# Nanobody variants against a Tol-Pal thioesterase

The target is the Tol-Pal system-associated acyl-CoA thioesterase from Gammaproteobacteria.

Target sequence: MCKEFSFNWPVRVYYEDTDAGGVVYYANYLKFYERARTEALRAAGFSQETLRNEENTIFVVSNINVSYRRPARLDDKLIVSLNIIKMARSYLIFQQQITCDDLLLSTAEVKVACVNADTMKPCQIPAQMQEKLTSLTV

Starting nanobody, numbered sequentially rather than by an antibody scheme: EVQLVESGGGLVQPGGSLTLSCAASGFTVGDGFMAWYRQAPGKKRELVAYIEVDGSIGYMKSVKGRFTISRDNAKNSVYLQMNSLRAEDTAVYYCAALDLDTEESYWGQGTLVTVSS

Folding the sequences together gives this model.
């Protein structure tokens, strides 16, 4: 059963996502999760390029835990969902899931660190970003 | 002890190609945030390309479409394929790693790329 999530993104499974039998490679689930996070940030008003160039900041995955329950298959229409379940000074924790026709296929918990692009060290999430991401926080 | 050793730099004509390699020891490439930086004479070091733990990739605007970062976990190495090289790509290229658990960053010694006629 699906939880209510702050953000949902549709993904169609294509040939390039699957093995010869039409089943999605586990590694490609990570790409689907990443697309949803990217689109959630864009919907909140962030260009990743502008954030890098103007705030000298990039967001990087530092940890990801994925549970695979049922396979996604060629031509499935997936819904990739997310909430922010923690917003710390220098990182975010996302709770994500992938469903197809309301059937749960996968869940993930993703820690994303804020990193200074010049020094390659963790840094504080920009204040304007913290403010705008509140709409995704549960 | 973590070491990052770059190789593959050299002199190349405009429009040419080079592949840079970064061999890591003391650090598992697949477990960390890996990046290529470059520093042209008289300029500050800048982030060129990176690859994250989950395989996500980013590029600076001026190299997108021309450069490709990749990772080979079996060889514990990171690569930068550079195509359609231009004079402004001339720089010392550095491999860098960030261990997000310890918050330690590591840098290689650099490899020189010169793009000239």
């Amino acid at each position: 059963m699906c939880k209510e999530f702050s953000f949902n993104w549709p993904v169609r499974v294509y040939y390039e996502d699957t093995d010869a039998g039409g089943v999605v490679y586990y590694a490609n689930y990570l790409k689907f999760y990443e697309r949803a996070r990217t689109e959630a940030l864009r919907a909140a008003g962030f260009s990743q390029e502008t954030l890098r160039n103007e705030e000298n900041t990039i967001f990087v995955v530092s940890n990801i835990n994925v549970s695979y329950r049922r396979p996604a298959r060629l031509d499935d229409k997936l819904i990739v969902s997310l909430n922010i379940i923690k917003m710390a000074r220098s990182y975010l924790i996302f709770q994500q899931q992938i469903t197809c026709d309301d059937l749960l296929l996968s869940t993930a918990e993703v820690k994303v660190a804020c990193v200074n692009a010049d020094t390659m060290k963790p840094c504080q999430i920009p204040a304007q970003m913290q403010e705008k991401l509140t709409s995704l926080t549960v | 002890e973590v070491q990052l050793v770059e190789s593959g730099g050299g002199l190349v004509q405009p429009g040419g190609s080079l592949t840079l390699s970064c061999a890591a020891s003391g650090f598992t490439v697949g477990d960390g945030f890996m990046a290529w930086y470059r520093q042209a004479p008289g300029k500050k070091r800048e982030l060129v390309a990176y690859i994250e733990v989950d395989g996500s990739i980013g590029y600076m605007k001026s190299v997108k479409g021309r450069f490709t970062i990749s990772r080979d976990n079996a060889k514990n190495s990171v690569y930068l394929q550079m195509n359609s090289l231009r004079a402004e790509d001339t720089a010392v290229y550095y491999c860098a790693a960030l261990d997000l658990d310890t918050e330690e960053s590591y840098w290689g010694q650099g490899t020189l790329v010169t793009v000239s006629s």

Every structure and outcome here comes from a computational prediction, and nothing has been measured in the lab.

## 1. S105D

Ser105, in the binder's CDR3 loop, only grazes the target's Thr119, Met120 and Lys121. With aspartate in its place, the predicted effect is strongly negative, and the starting design remains the incumbent.

The variant cannot be placed reliably on the target, so its contacts are unknown. A nearby lysine might seem to invite an acid, but the cost of stripping water from a carboxylate beside target Met120 may outweigh any attraction.

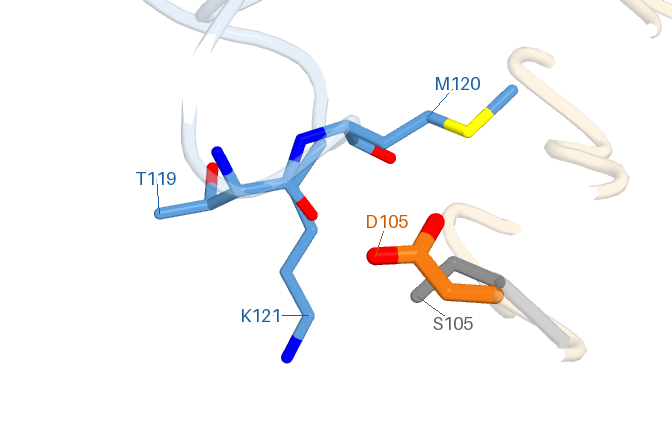
S105D is laid onto the earlier design's pose near target Thr119, Met120 and Lys121, with the old side chain gray, the new one orange and target residues blue. Each close-up shows one of several predicted models, with close polar atoms joined by dashes; the discussion ignores those that don't recur across predictions.

## 2. L98T+E103D

This trial shortens two CDR3 side chains: Leu98, which rests against target Val115 and Met120, and Glu103, which lies against target Pro122. The modelled interface deteriorates sharply, and both replacements are dropped.

No dependable binding arrangement emerges. The shorter, polar side chains probably cover this nonpolar surface poorly, though their separate effects cannot be told apart.

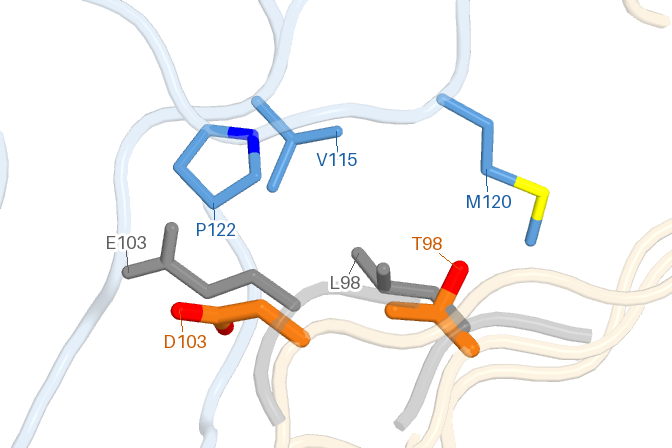
L98T+E103D is overlaid on the earlier design's pose beside target Val115, Met120 and Pro122.

## 3. L100F

Leu100 in CDR3, which contacts target Val60 and Ser62, becomes phenylalanine. The variant is predicted to bind much better and becomes the incumbent.

Phe100 keeps those contacts and also reaches target Ala113, while binder Ser105 settles against target Met120. The broad, flat ring likely covers surface that leucine leaves open.

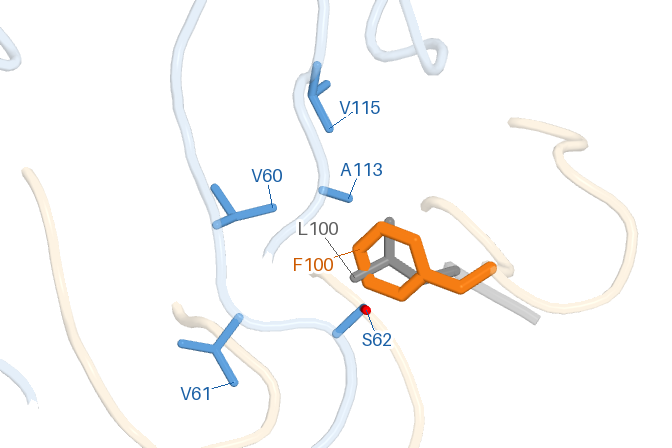
L100F is shown with target Val60, Val61, Ser62, Ala113 and Val115.

## 4. E52L

In CDR2, Glu52 lies against target Val60 and hydrogen bonds to the backbone of target Val61. Replacing it with leucine has a large negative predicted effect, so the incumbent stands.

Leu52 still touches target Val60, but the hydrogen bond is gone. Even where the target's side chains are greasy its backbone is polar, and covering it without supplying a partner is probably costly.

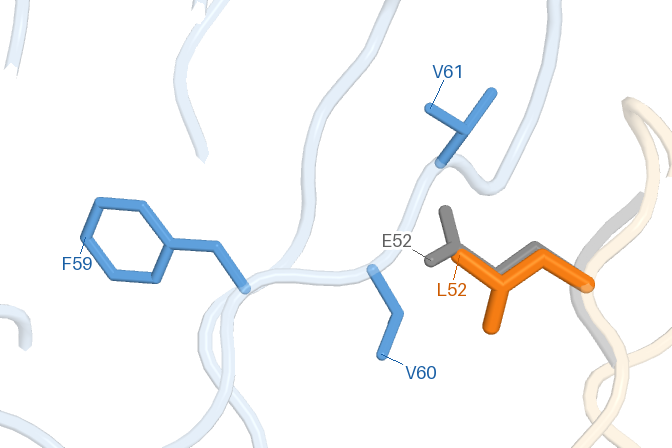
E52L is shown beside target Phe59, Val60 and Val61.

## 5. A35W+E52M

Ala35 in CDR1, which just brushes target Met120, becomes tryptophan, while binder Glu52, the partner of target Val60 and Val61, becomes methionine. The pair is predicted to bind far worse and is set aside.

The complex is too uncertain for contacts to be read. Tryptophan may be too bulky here, and methionine is a poor substitute for a hydrogen-bonding carboxylate, so either could be responsible.

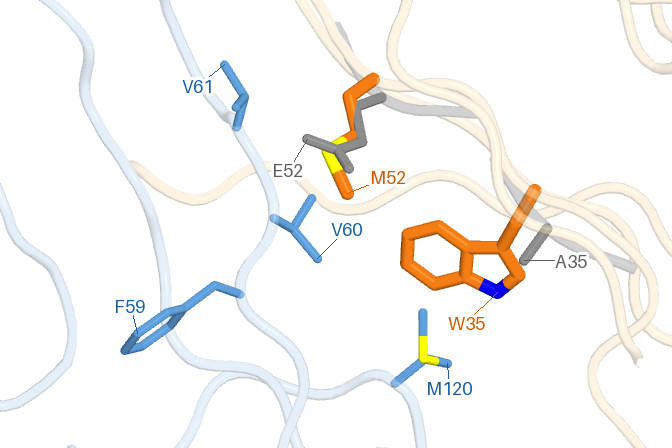
A35W+E52M appears with target Phe59, Val60, Val61 and Met120.

## 6. E52F

Phenylalanine now takes the place of binder Glu52, next to target Val60 and the Val61 backbone. The modelled interface deteriorates, and glutamate stays.

The ring touches target Phe59, Val60 and Val61 but makes no hydrogen bond. Elsewhere, binder Tyr50 loses target Ile58 and binder Phe100 loses target Ala113. The added local packing apparently cannot repay the missing bond and the disturbance to other contacts.

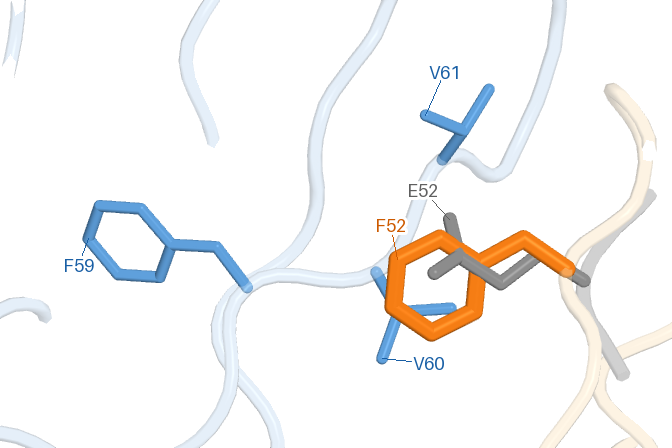
E52F is drawn with target Phe59, Val60 and Val61.

## 7. I57T

Ile57 in CDR2 has no consistent contact with the target and is replaced by threonine. The predicted effect is about neutral, and the incumbent keeps isoleucine.

Thr57 also finds no lasting partner, which probably explains why a smaller, more polar side chain matters so little.

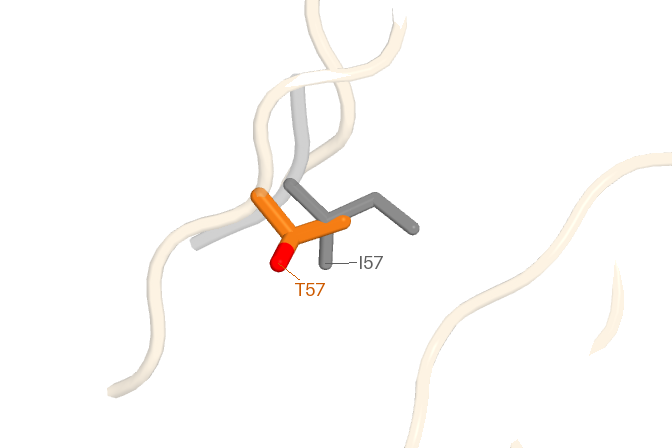
I57T is shown with no target residue near enough to draw.

## 8. E52R+D54S

Two CDR2 acids change together. Glu52 engages target Val60 and Val61, while Asp54 forms a salt bridge with target Arg37 and touches target Val61 and Ile64. With arginine and serine in their places, the design is predicted to bind much worse, and neither is kept.

The prediction settles on no trustworthy complex. Arginine's side chain cannot accept a hydrogen bond as glutamate's does, and serine gives up the salt bridge, but this trial cannot say which matters.

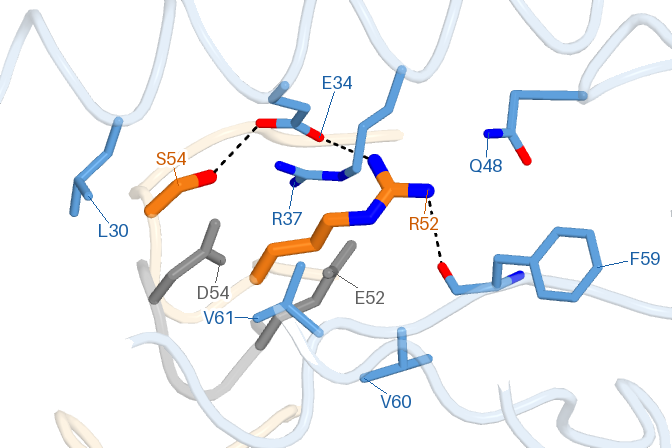
E52R+D54S is shown among target residues including Arg37, Phe59, Val60 and Val61.

## 9. E52W+A97E

Tryptophan replaces binder Glu52 beside target Val60 and Val61, and glutamate replaces CDR3 Ala97, which has only a glancing contact with target Met120. The modelled interface deteriorates severely, leaving the incumbent unchanged.

The binder's placement is again unreliable. Plausible causes include the loss of the carboxylate at position 52 and a large, charged side chain crowding the base of CDR3.

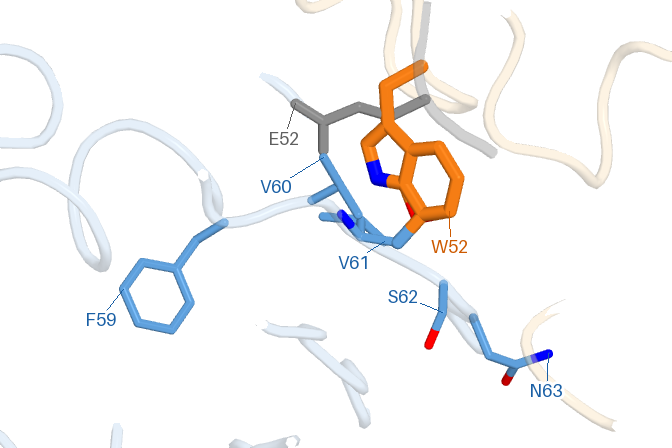
E52W is shown with target Phe59, Val60, Val61, Ser62 and Asn63.

## 10. F33I+F100K

Phe33 in CDR1 contacts target Ile58, Val60 and Met120, and Phe100 in CDR3 contacts target Val60, Ser62 and Ala113. They become isoleucine and lysine. The predicted effect is negative, so the incumbent keeps both rings.

Ile33 trades target Ile58 for Ser62, and Lys100 retains only target Ser62. Binder Ala96 and Ser105 stop packing against target Met120, although Ser105 gains a hydrogen bond to its backbone and touches target Lys121. Binder Tyr37 also picks up target Asp118. Lost nonpolar packing may outweigh these gains, but neither replacement can be singled out.

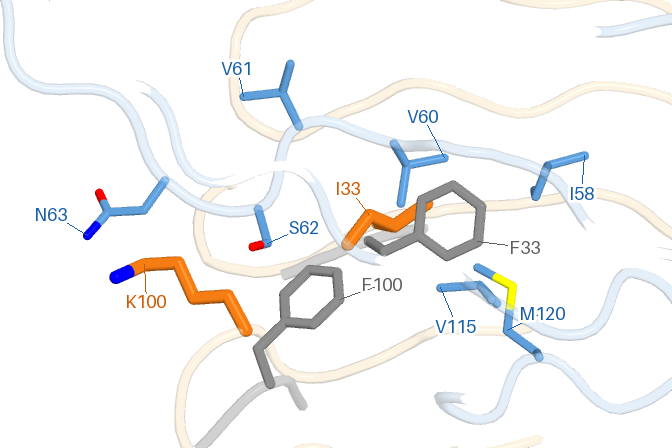
F33I+F100K appears with target residues including Ile58, Val60, Ser62 and Met120.

## 11. E103V

Glu103 in CDR3, lying against target Pro122, becomes valine. This variant is predicted to bind worse and is not carried forward.

Val103 touches the same proline, so the contacts do not explain the result.

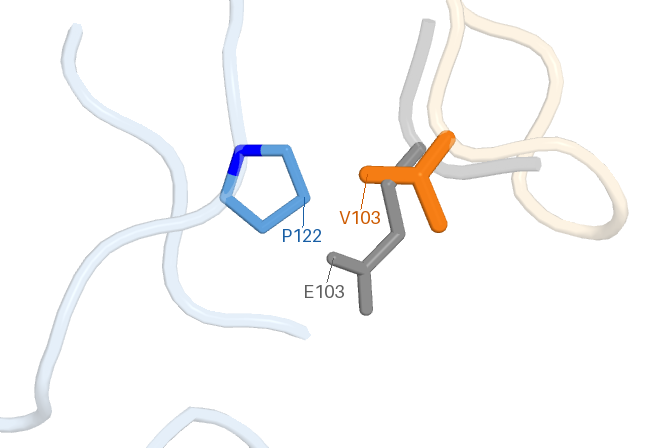
E103V is shown next to target Pro122.

## 12. L98W

In the incumbent, CDR3 Leu98 nestles against target Val115, Met120 and Pro122. When tryptophan replaces it, the modelled interface deteriorates greatly, and leucine is retained.

There is no credible complex to inspect. Tryptophan probably overfills the space, and together with the threonine variant in trial 2, this suggests a preference for a medium-sized nonpolar side chain.

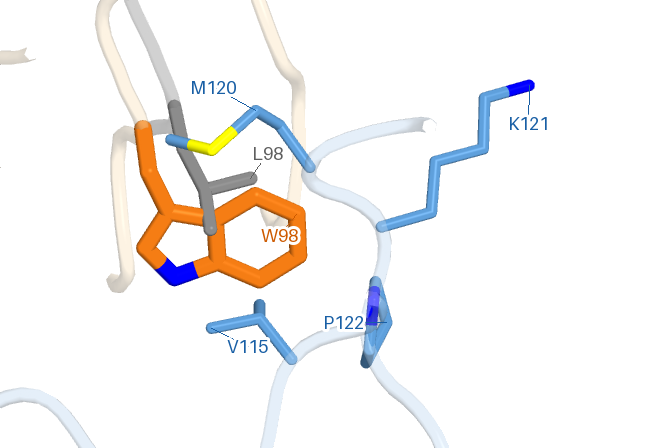
L98W is drawn with target Val115, Met120, Lys121 and Pro122.

## 13. E52D+D54A

Binder Glu52, which touches target Val60 and bonds to the Val61 backbone, shortens to aspartate. Binder Asp54, which pairs with target Arg37 and contacts target Val61 and Ile64, becomes alanine. The modelled interface improves, and both replacements join L100F in the incumbent.

Asp52 preserves glutamate's interactions and adds packing against target Val61. Ala54 gives up the salt bridge but still touches target Val61 and Ile64. The shorter acid may fit the backbone more snugly, although the credit cannot be divided. The salt bridge is dispensable in this combination, which hints that Arg52 in the binder is the larger problem in trial 8.

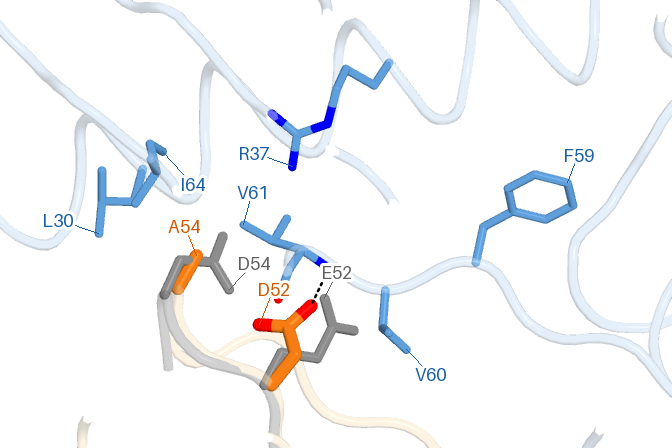
E52D+D54A is shown with target residues including Arg37, Val60, Val61 and Ile64.

## 14. A96L

Ala96 in CDR3 sits against target Met120 and is enlarged to leucine. The predicted effect is strongly negative, and alanine stays.

Leu96 still contacts the methionine, and binder Leu47 now does too. However, binder Tyr37, Phe33 and Leu98 lose their contacts with target Met120, Ile58 and Val115, respectively. The extra bulk likely acts as a wedge in an already filled space.

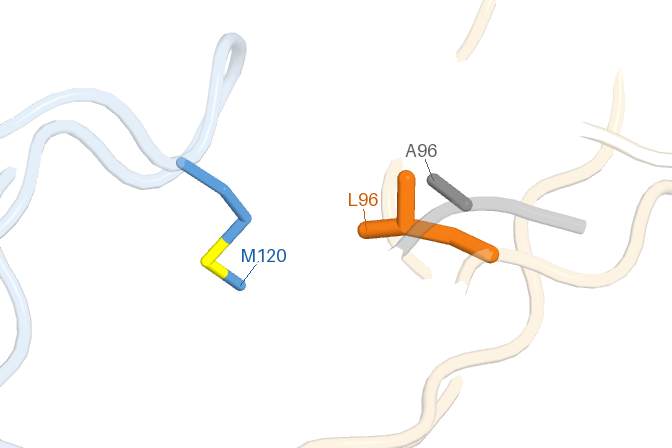
A96L is shown beside target Met120.

## 15. F33L

Phe33 in CDR1, in contact with target Ile58, Val60 and Met120, becomes leucine. The design is predicted to bind better and takes over as the incumbent.

Leu33 keeps target Val60 and Met120 and exchanges Ile58 for Val115, while binder Leu47 takes up target Ile58. A smaller, flexible hydrophobic side chain may let the surfaces settle together. Isoleucine in trial 10 is not a clean comparison, because it comes with F100K.

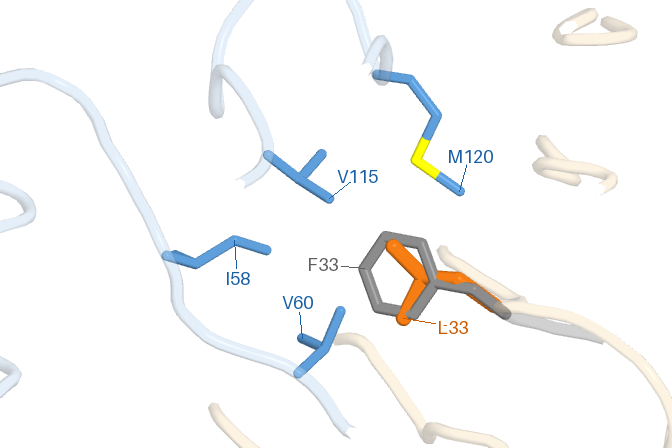
F33L appears with target Ile58, Val60, Val115 and Met120.

## The best design and what the target favors

The best design carries F33L+E52D+D54A+L100F. It is predicted to bind far better than the start, and its interface is modelled with confidence.

Final sequence: EVQLVESGGGLVQPGGSLTLSCAASGFTVGDGLMAWYRQAPGKKRELVAYIDVAGSIGYMKSVKGRFTISRDNAKNSVYLQMNSLRAEDTAVYYCAALDFDTEESYWGQGTLVTVSS

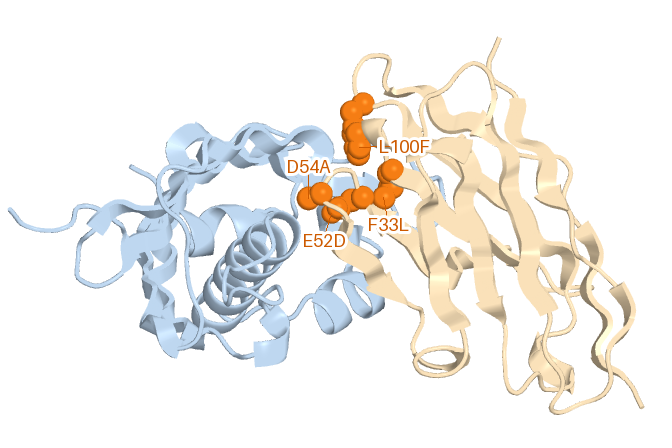
The whole final complex shows the target in pale blue and the binder in pale orange, with the side chains of F33L+E52D+D54A+L100F as orange spheres.

The predictions favor a closely fitted nonpolar surface around target Met120, supplied by binder Leu33, Ala35, Tyr37, Ala96 and Leu98, with Ser105 alongside. Size matters: leucine fares best of the residues tried at binder positions 33 and 98, and alanine is preferred at 96. Position 100 benefits from an aromatic ring reaching across target Val60, Ser62 and Ala113.

At the backbone of target Val61, the predictions favor a hydrogen-bonding acid at binder position 52, best as aspartate paired with Ala54. Binder Val53 also makes a backbone-to-backbone hydrogen bond there. Glutamate is preferred to valine at binder position 103, for unclear reasons.

The framework contributes as well, though no trial tests it. Binder Lys44 and Lys61 form salt bridges with target Asp118 and Glu49, and binder Tyr37 and Leu47 hydrogen bond with target Ala117 and Arg52.

On the binder, the predictions argue against hydrophobic replacements at 52, added bulk at 96 or 98, and aspartate at 105. Tryptophan at 35, arginine at 52, glutamate at 97, threonine at 98 and lysine at 100 are also suspect, though each is seen only alongside another replacement.